The target is a BrnT family toxin from Sphingomonadales, though the sequence may represent only one domain of it. The binder is a nanobody.

Target sequence: MRYSYDEAKRARILQERGLDLADAERVFEGFYLSRADVKHSGEERRTITVGMLNDEVVVLVIWTPRDGERRIITMWKANEKERKRYHEQRDRSG

Starting nanobody: QVQLQESGGGLVQPGGSLRLSCAASGSISSKNIMGWYRQVPGKERELVATITHSDTRLFADSARGRFTISRGNAKNTVYLQMNNLKPEDTAVYYCWSRRYYSSGETTWGQGTQVTVSS

Co-folded model of the target and the binder:
Amino acid sequence: MRYSYDEAKRARILQERGLDLADAERVFEGFYLSRADVKHSGEERRTITVGMLNDEVVVLVIWTPRDGERRIITMWKANEKERKRYHEQRDRSG
Amino acid sequence: QVQLQESGGGLVQPGGSLRLSCAASGSISSKNIMGWYRQVPGKERELVATITHSDTRLFADSARGRFTISRGNAKNTVYLQMNNLKPEDTAVYYCWSRRYYSSGETTWGQGTQVTVSS
Repeated sequence: MRYSYDEAKRARILQERGLDLADAERVFEGFYLSRADVKHSGEERRTITVGMLNDEVVVLVIWTPRDGERRIITMWKANEKERKRYHEQRDRSG
Repeated sequence: QVQLQESGGGLVQPGGSLRLSCAASGSISSKNIMGWYRQVPGKERELVATITHSDTRLFADSARGRFTISRGNAKNTVYLQMNNLKPEDTAVYYCWSRRYYSSGETTWGQGTQVTVSS
């Protein structure tokens, strides 16, 4: 699986949020949950994936499929409710 | 509280070099991201160089090949080595830092003026 992202956006997200879009592929290497981004109104559908980086932090990755790759749009740190929900689902899958 | 102090700015001729330093006072995590941005009055700021928590280095296109970013041994200092300076590099240069994974805000320095003039 290939991954891509905008390098200028990567630098901004690092500075603004302390997250690196280059790490998004690690989220897909562990337990993750995906859903459609129903708030997006454009032609390009986005997917929200919730997973964990380095067994340390739960994140939300927003991405879209493009020609055999995942185009990473942005990444957010999960809030407390999202983190708890993720751990509950991960524990049940176990 | 972490505070950032820049030094090393000044006046230099085109083609010259400067080394900017940014020292943090207070506790710095080994997971800190650090970097530099610059601003010319009346223009948007530009993120010039970043060194990530894993020591990967990112550069703006205008800086690539001419600038280098590095950490000091204690990881509480970051350096910006600027070579082959051009008049377009004239700006106030600000250091910044934040923790990787943190919801905390970015810490900014006070800035140091770099002037490249023939």

The site centres on a target helix bearing R10, Q15 and E16, and the loop from G18 to D20 that follows it. Beside these lie acidic D23 and a patch formed by L53, N54, E56 and V57. Every structure and binding effect here is computed, not measured. Each trial modifies the incumbent, the best design so far, and residues below belong to the binder unless assigned to the target.

Trial 1 combines L58P, Y100N and Y101M. L58 rests on target R10 and A11. In CDR3, Y100 covers the target loop and hydrogen-bonds to its neighbour D23, while Y101 lies against target L53, E56 and V57. Against the incumbent, these edits are predicted to give a far poorer binder. No reliable pose emerges, plausibly because two aromatic surfaces disappear while proline strains the backbone.

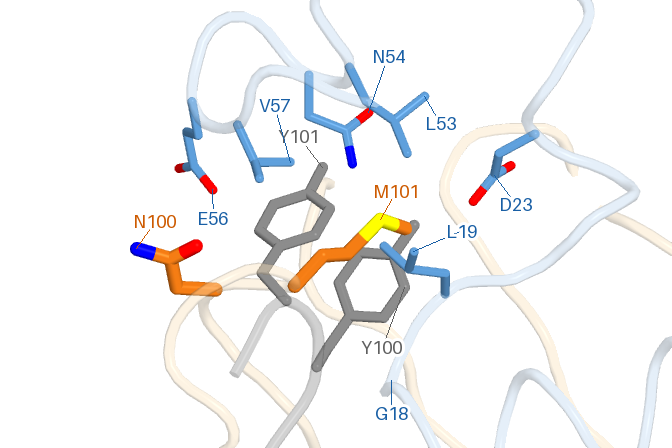
Y101M and Y100N near target G18, L19, D23 and E56, with old side chains gray, new ones orange and target residues blue. Here and below, any dashes link polar atoms that lie close in one sampled model; the text follows the consensus of the predictions, so the two can differ.

Trial 2 makes S54R and R57T in CDR2, where neither original residue holds a steady contact. The variant shows essentially unchanged predicted binding, and the incumbent stays. R54 forms a salt bridge with target D23 but approaches target R26, so attraction and repulsion may offset each other. T57 makes no lasting contact.

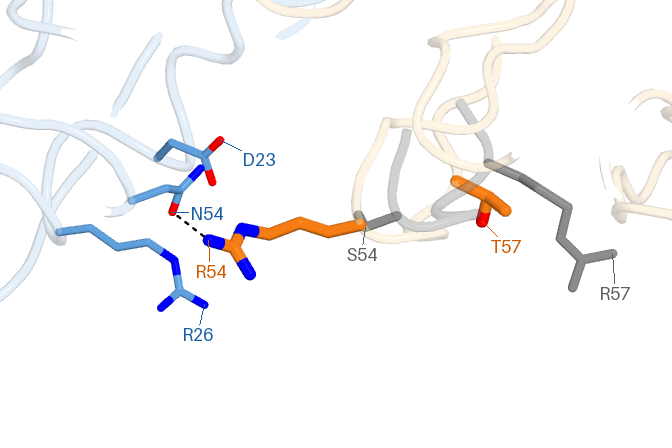
S54R and R57T with target D23, R26 and N54.

Trial 3 pairs R98W with Y100F. R98 lies along target Q15 to G18 and hydrogen-bonds to the backbone of target E16; Y100 bonds to target D23. Of the two designs, the better predicted binder is by far the incumbent. The variant cannot be placed confidently. Tryptophan may be too bulky here, and phenylalanine lacks tyrosine's hydrogen-bonding hydroxyl.

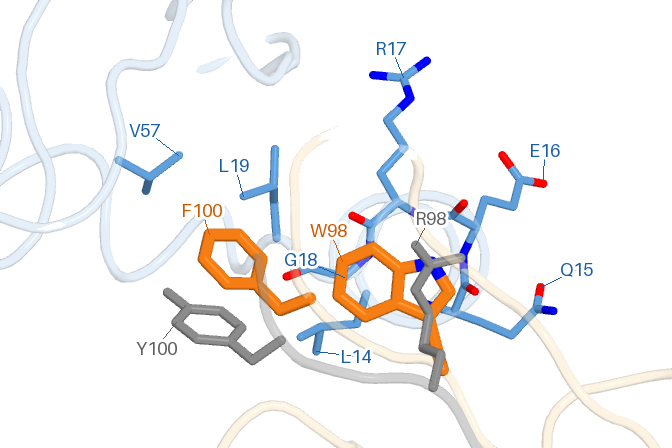
R98W and Y100F, overlaid on the incumbent's pose, beside target L14 to L19.

Trial 4 brings I33F, R98K and Y101F. All three original residues contact target G18, and Y101 also hydrogen-bonds to target N54. Introducing these edits decreases predicted affinity. The pose is uncertain, so crowding at position 33 and the lost hydroxyl at 101 are only candidate causes.

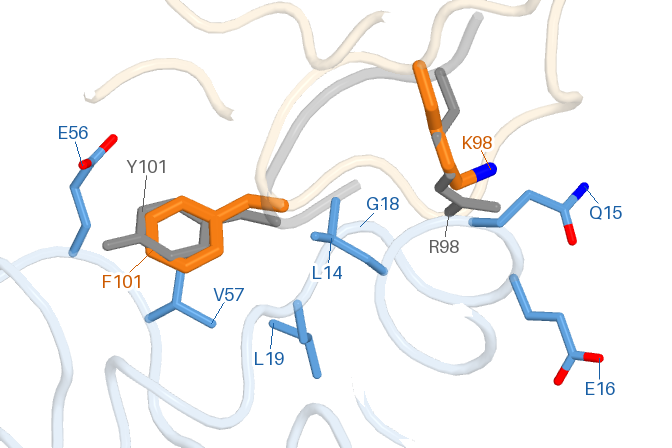
Y101F and R98K near target Q15, E16, G18 and E56.

Trial 5 makes K31Y, Y100H and Y101D, replacing both tyrosines and a CDR1 lysine that forms a salt bridge with target E56. Modelling suggests much looser binding, with no dependable pose. Removing a positive charge and adding a negative one probably suits this acidic surface poorly.

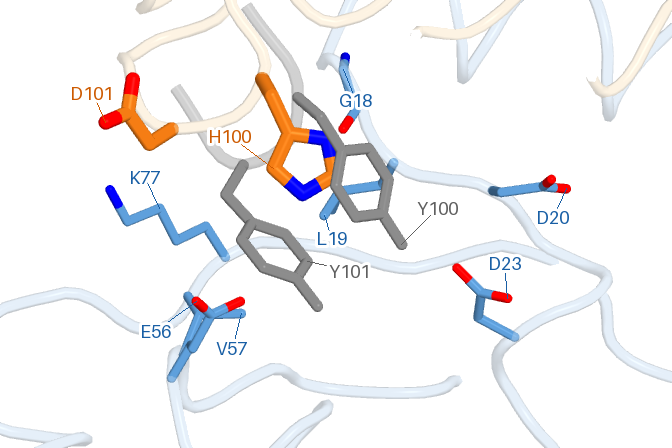
Y101D and Y100H, overlaid on the incumbent's pose, near target D20, D23 and E56.

Trial 6 combines R98Y, Y100L and T106I. R98 and Y100 span the target's helix end and loop, and T106 hydrogen-bonds to target Q15. The variant is expected to be much the weaker binder. Its placement is unresolved, but leucine and isoleucine cannot supply side-chain hydrogen bonds, which may contribute.

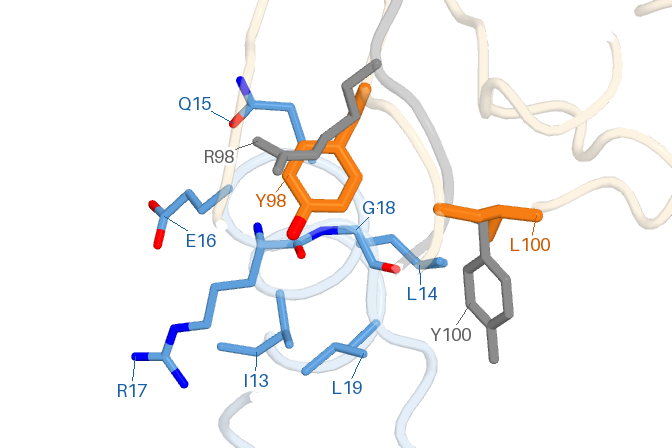
R98Y and Y100L, overlaid on the incumbent's pose, beside target I13 to L19.

Trial 7 introduces T52K, L58Y and R98Y. T52 grazes target L14 and D20, L58 sits on target R10 and A11, and R98 bonds to the target backbone. These edits are predicted to leave a far poorer binder. No clear pose results; a rigid ring at 98 may substitute badly for a flexible cation.

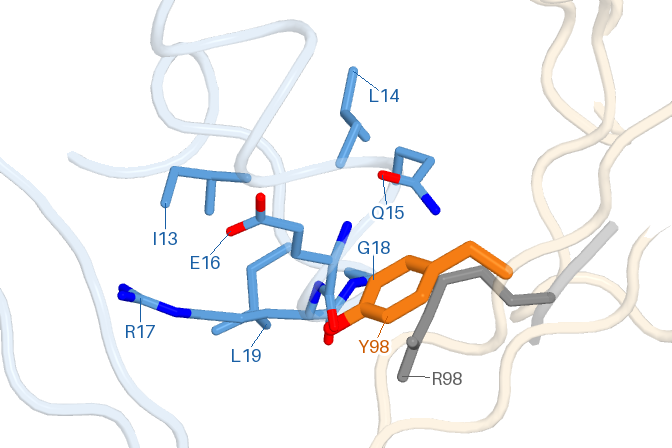
R98Y, overlaid on the incumbent's pose, beside target I13 to L19.

Trial 8 makes K31T and R98D, whose original residues engage target E56 and the backbone of target E16, respectively. The variant shows far poorer computed binding and no settled pose. The exposed carbonyls at a helix's C-terminal end favor positive charge, so aspartate is probably unwelcome, and threonine cannot keep the salt bridge.

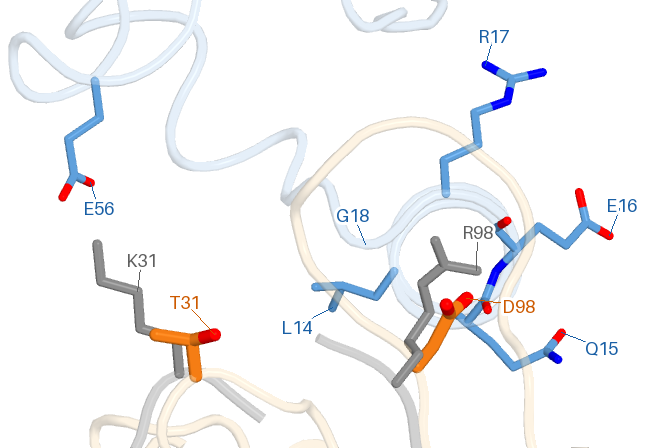
R98D and K31T, overlaid on the incumbent's pose, near target Q15, E16 and E56.

Trial 9 combines R99K, Y101P and S102V. R99 and S102 brush target G18 and R17, respectively, while Y101 pairs backbone to backbone with target G18. Of the two designs, the incumbent is the better predicted binder. The variant's contacts are uncertain, but proline has neither an aromatic ring nor a backbone NH, and either loss could matter.

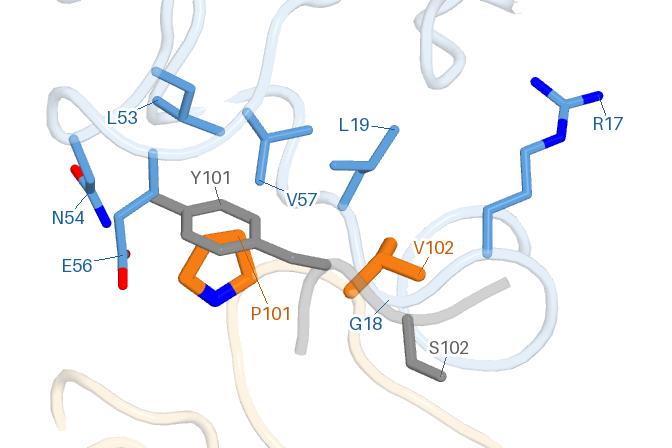
Y101P and S102V near target R17, G18, L53 and V57.

Trial 10 makes K31R, S54R and R98K. K31 pairs with target E56, S54 has no steady partner, and R98 lies on the target's helix end. Introducing these edits increases predicted affinity, and the variant becomes the incumbent. R31 keeps the salt bridge, R54 adds one to target D23, and K98 retains the bond to target E16, although Y100 loses its packing on target G18. Charge complementarity is a plausible reason, but no edit is isolated, and S54R brought no clear gain alongside R57T.

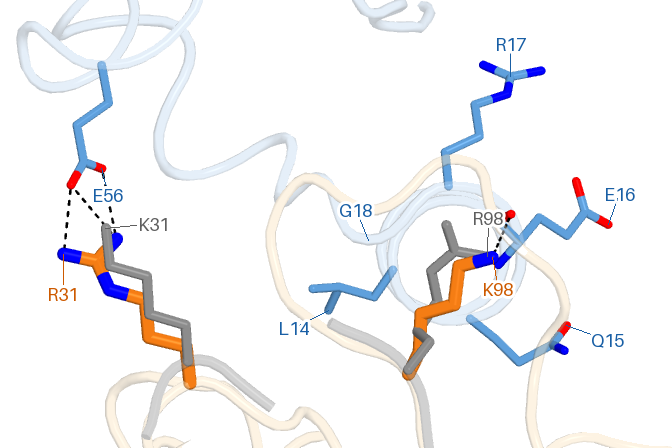
R98K and K31R near target E16, R17, G18 and E56.

Trial 11 introduces Y101D, S102A and S103I. Y101 now nestles against target L19, L53, E56 and V57, whereas the serines make little or no contact. Modelling suggests much looser binding, without a trustworthy pose. Aspartate probably fails to cover the hydrophobic patch and repels target E56.

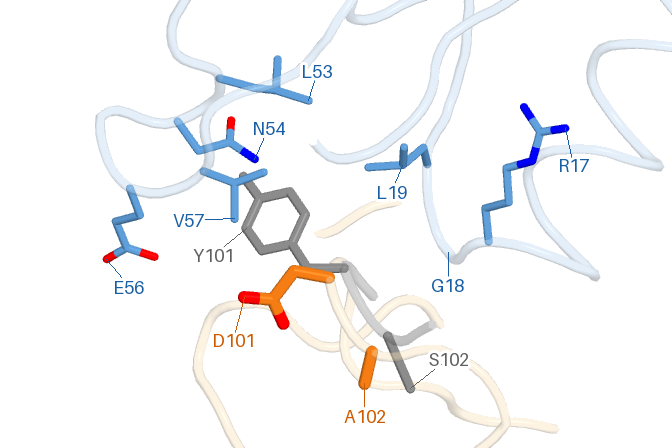
Y101D and S102A near target L19, L53, E56 and V57.

Trial 12 makes H53F and T56S in CDR2. H53 only skims target D23, and T56 target R10. The variant is predicted to be much the stronger binder, and both edits carry forward. S56 hydrogen-bonds to target R10 and D20, while F53 merely grazes target N54 and E56. T50 gains packing on target L14, and R54 on target R26 and N54, as L47, K98 and T106 give up some contact. The smaller serine may let CDR2 settle closer, though either edit could be responsible.

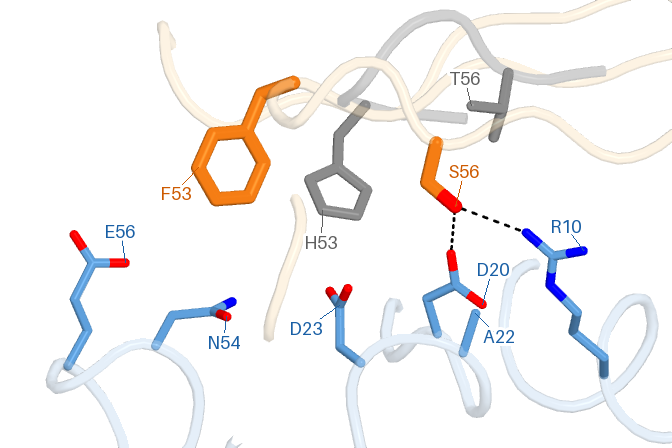
T56S and H53F near target R10, D20, N54 and E56.

Trial 13 pairs S103N with T106G. S103 lightly touches target E16 and R17, and T106 now just reaches target Q15. These edits are predicted to give a better binder, which becomes the incumbent. N103 remains peripheral and G106 has no steady contact. Y101 gains packing on target L19, while Y37 loses a hydrogen bond to target Q15 and R54 its packing on target N54. These contacts do not clearly explain the gain.

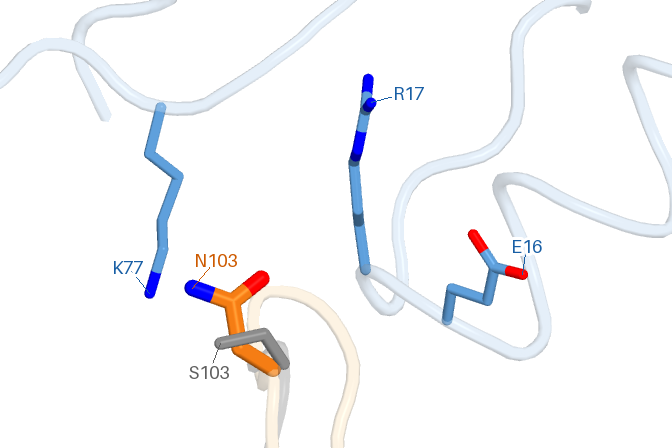
S103N with target E16, R17 and K77.

Trial 14 makes T52Y and Y100K. Both original residues press on target D20, and Y100 also covers target L19 and hydrogen-bonds to target D20 and D23. The variant shows far poorer predicted binding. K100 forms a salt bridge with target E56, Y52 scarcely reaches target D23, and S56 loses its bond to target R10. The new charge pair apparently cannot replace a close fit over the loop.

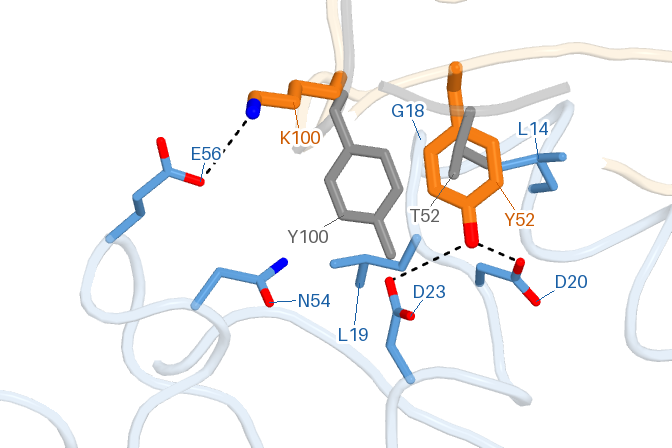
Y100K and T52Y near target L19, D20, D23 and E56.

Trial 15 combines S56V and Y100L. S56 hydrogen-bonds to target R10 and D20, and Y100 to target D23 and the loop backbone. Of the two designs, the incumbent is by far the better predicted binder. The variant has no convincing pose, perhaps because nonpolar side chains replace hydroxyls facing charged groups.

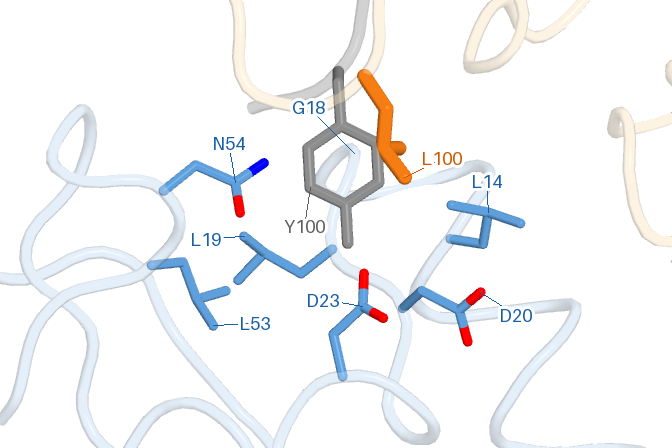
Y100L near target L19, D20 and D23.

Trial 16 makes K98R and S102A. K98 rests on target Q15 and G18, bonding to the former's backbone, and S102 now pairs its backbone with target G18. Introducing these edits decreases predicted affinity. R98 keeps the hydrogen bond but not the packing on target Q15, and A102 loses the backbone pairing. Although Y37 and R54 gain contacts, R31 and Y101 lose some, suggesting a less snug fit that either edit could cause.

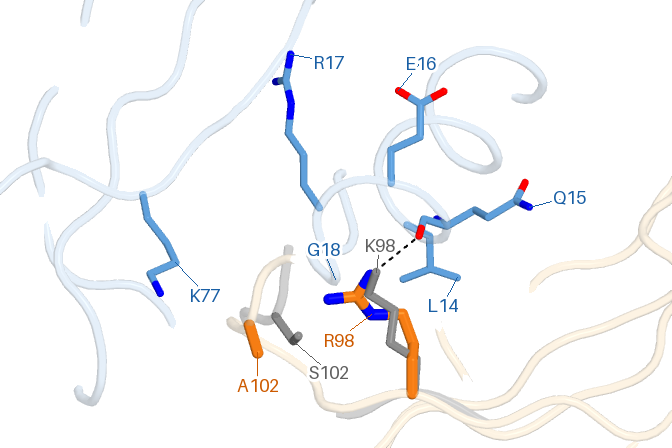
K98R and S102A near target Q15, R17, G18 and K77.

The best design overall comes from trial 13 and carries K31R, H53F, S54R, T56S, R98K, S103N and T106G. Its interface is modelled confidently, and it is predicted to bind far better than the start.

Final nanobody: QVQLQESGGGLVQPGGSLRLSCAASGSISSRNIMGWYRQVPGKERELVATITFRDSRLFADSARGRFTISRGNAKNTVYLQMNNLKPEDTAVYYCWSKRYYSNGEGTWGQGTQVTVSS

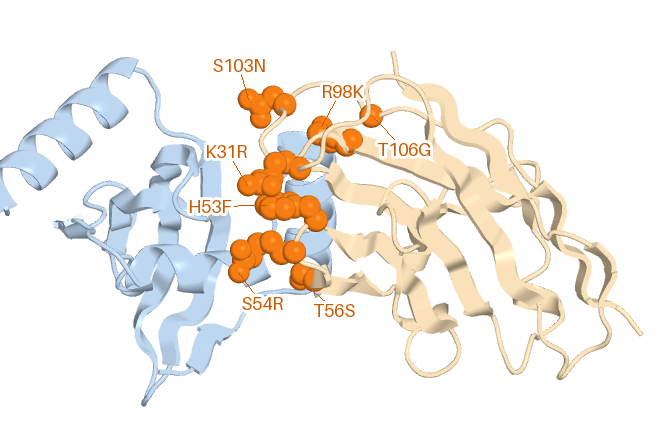
The final complex, with the target pale blue, the binder pale orange and side chains that differ from the start as orange spheres.

Because every trial combines edits, preferences at single positions remain inferences. The predictions favor tyrosines at 100 and 101, one covering target L19 and D20 while bonding to target D23, the other lying on the patch around target L53 and V57. They favor a flexible cation at 98 against the target's helix end, lysine in the best design, and positive residues at 31 and 54 opposite target E56 and D23. In CDR2 they favor a small hydroxyl side chain at 56 bridging target R10 and D20, together with F53. N103 and G106 are favored as a pair despite making little contact.

The changes to avoid are those that accompany predicted losses: aromatic or acidic residues at 98, replacement of either tyrosine, nonpolar side chains where hydroxyls meet target charges, and disturbance of the backbone pairing between CDR3 and target G18.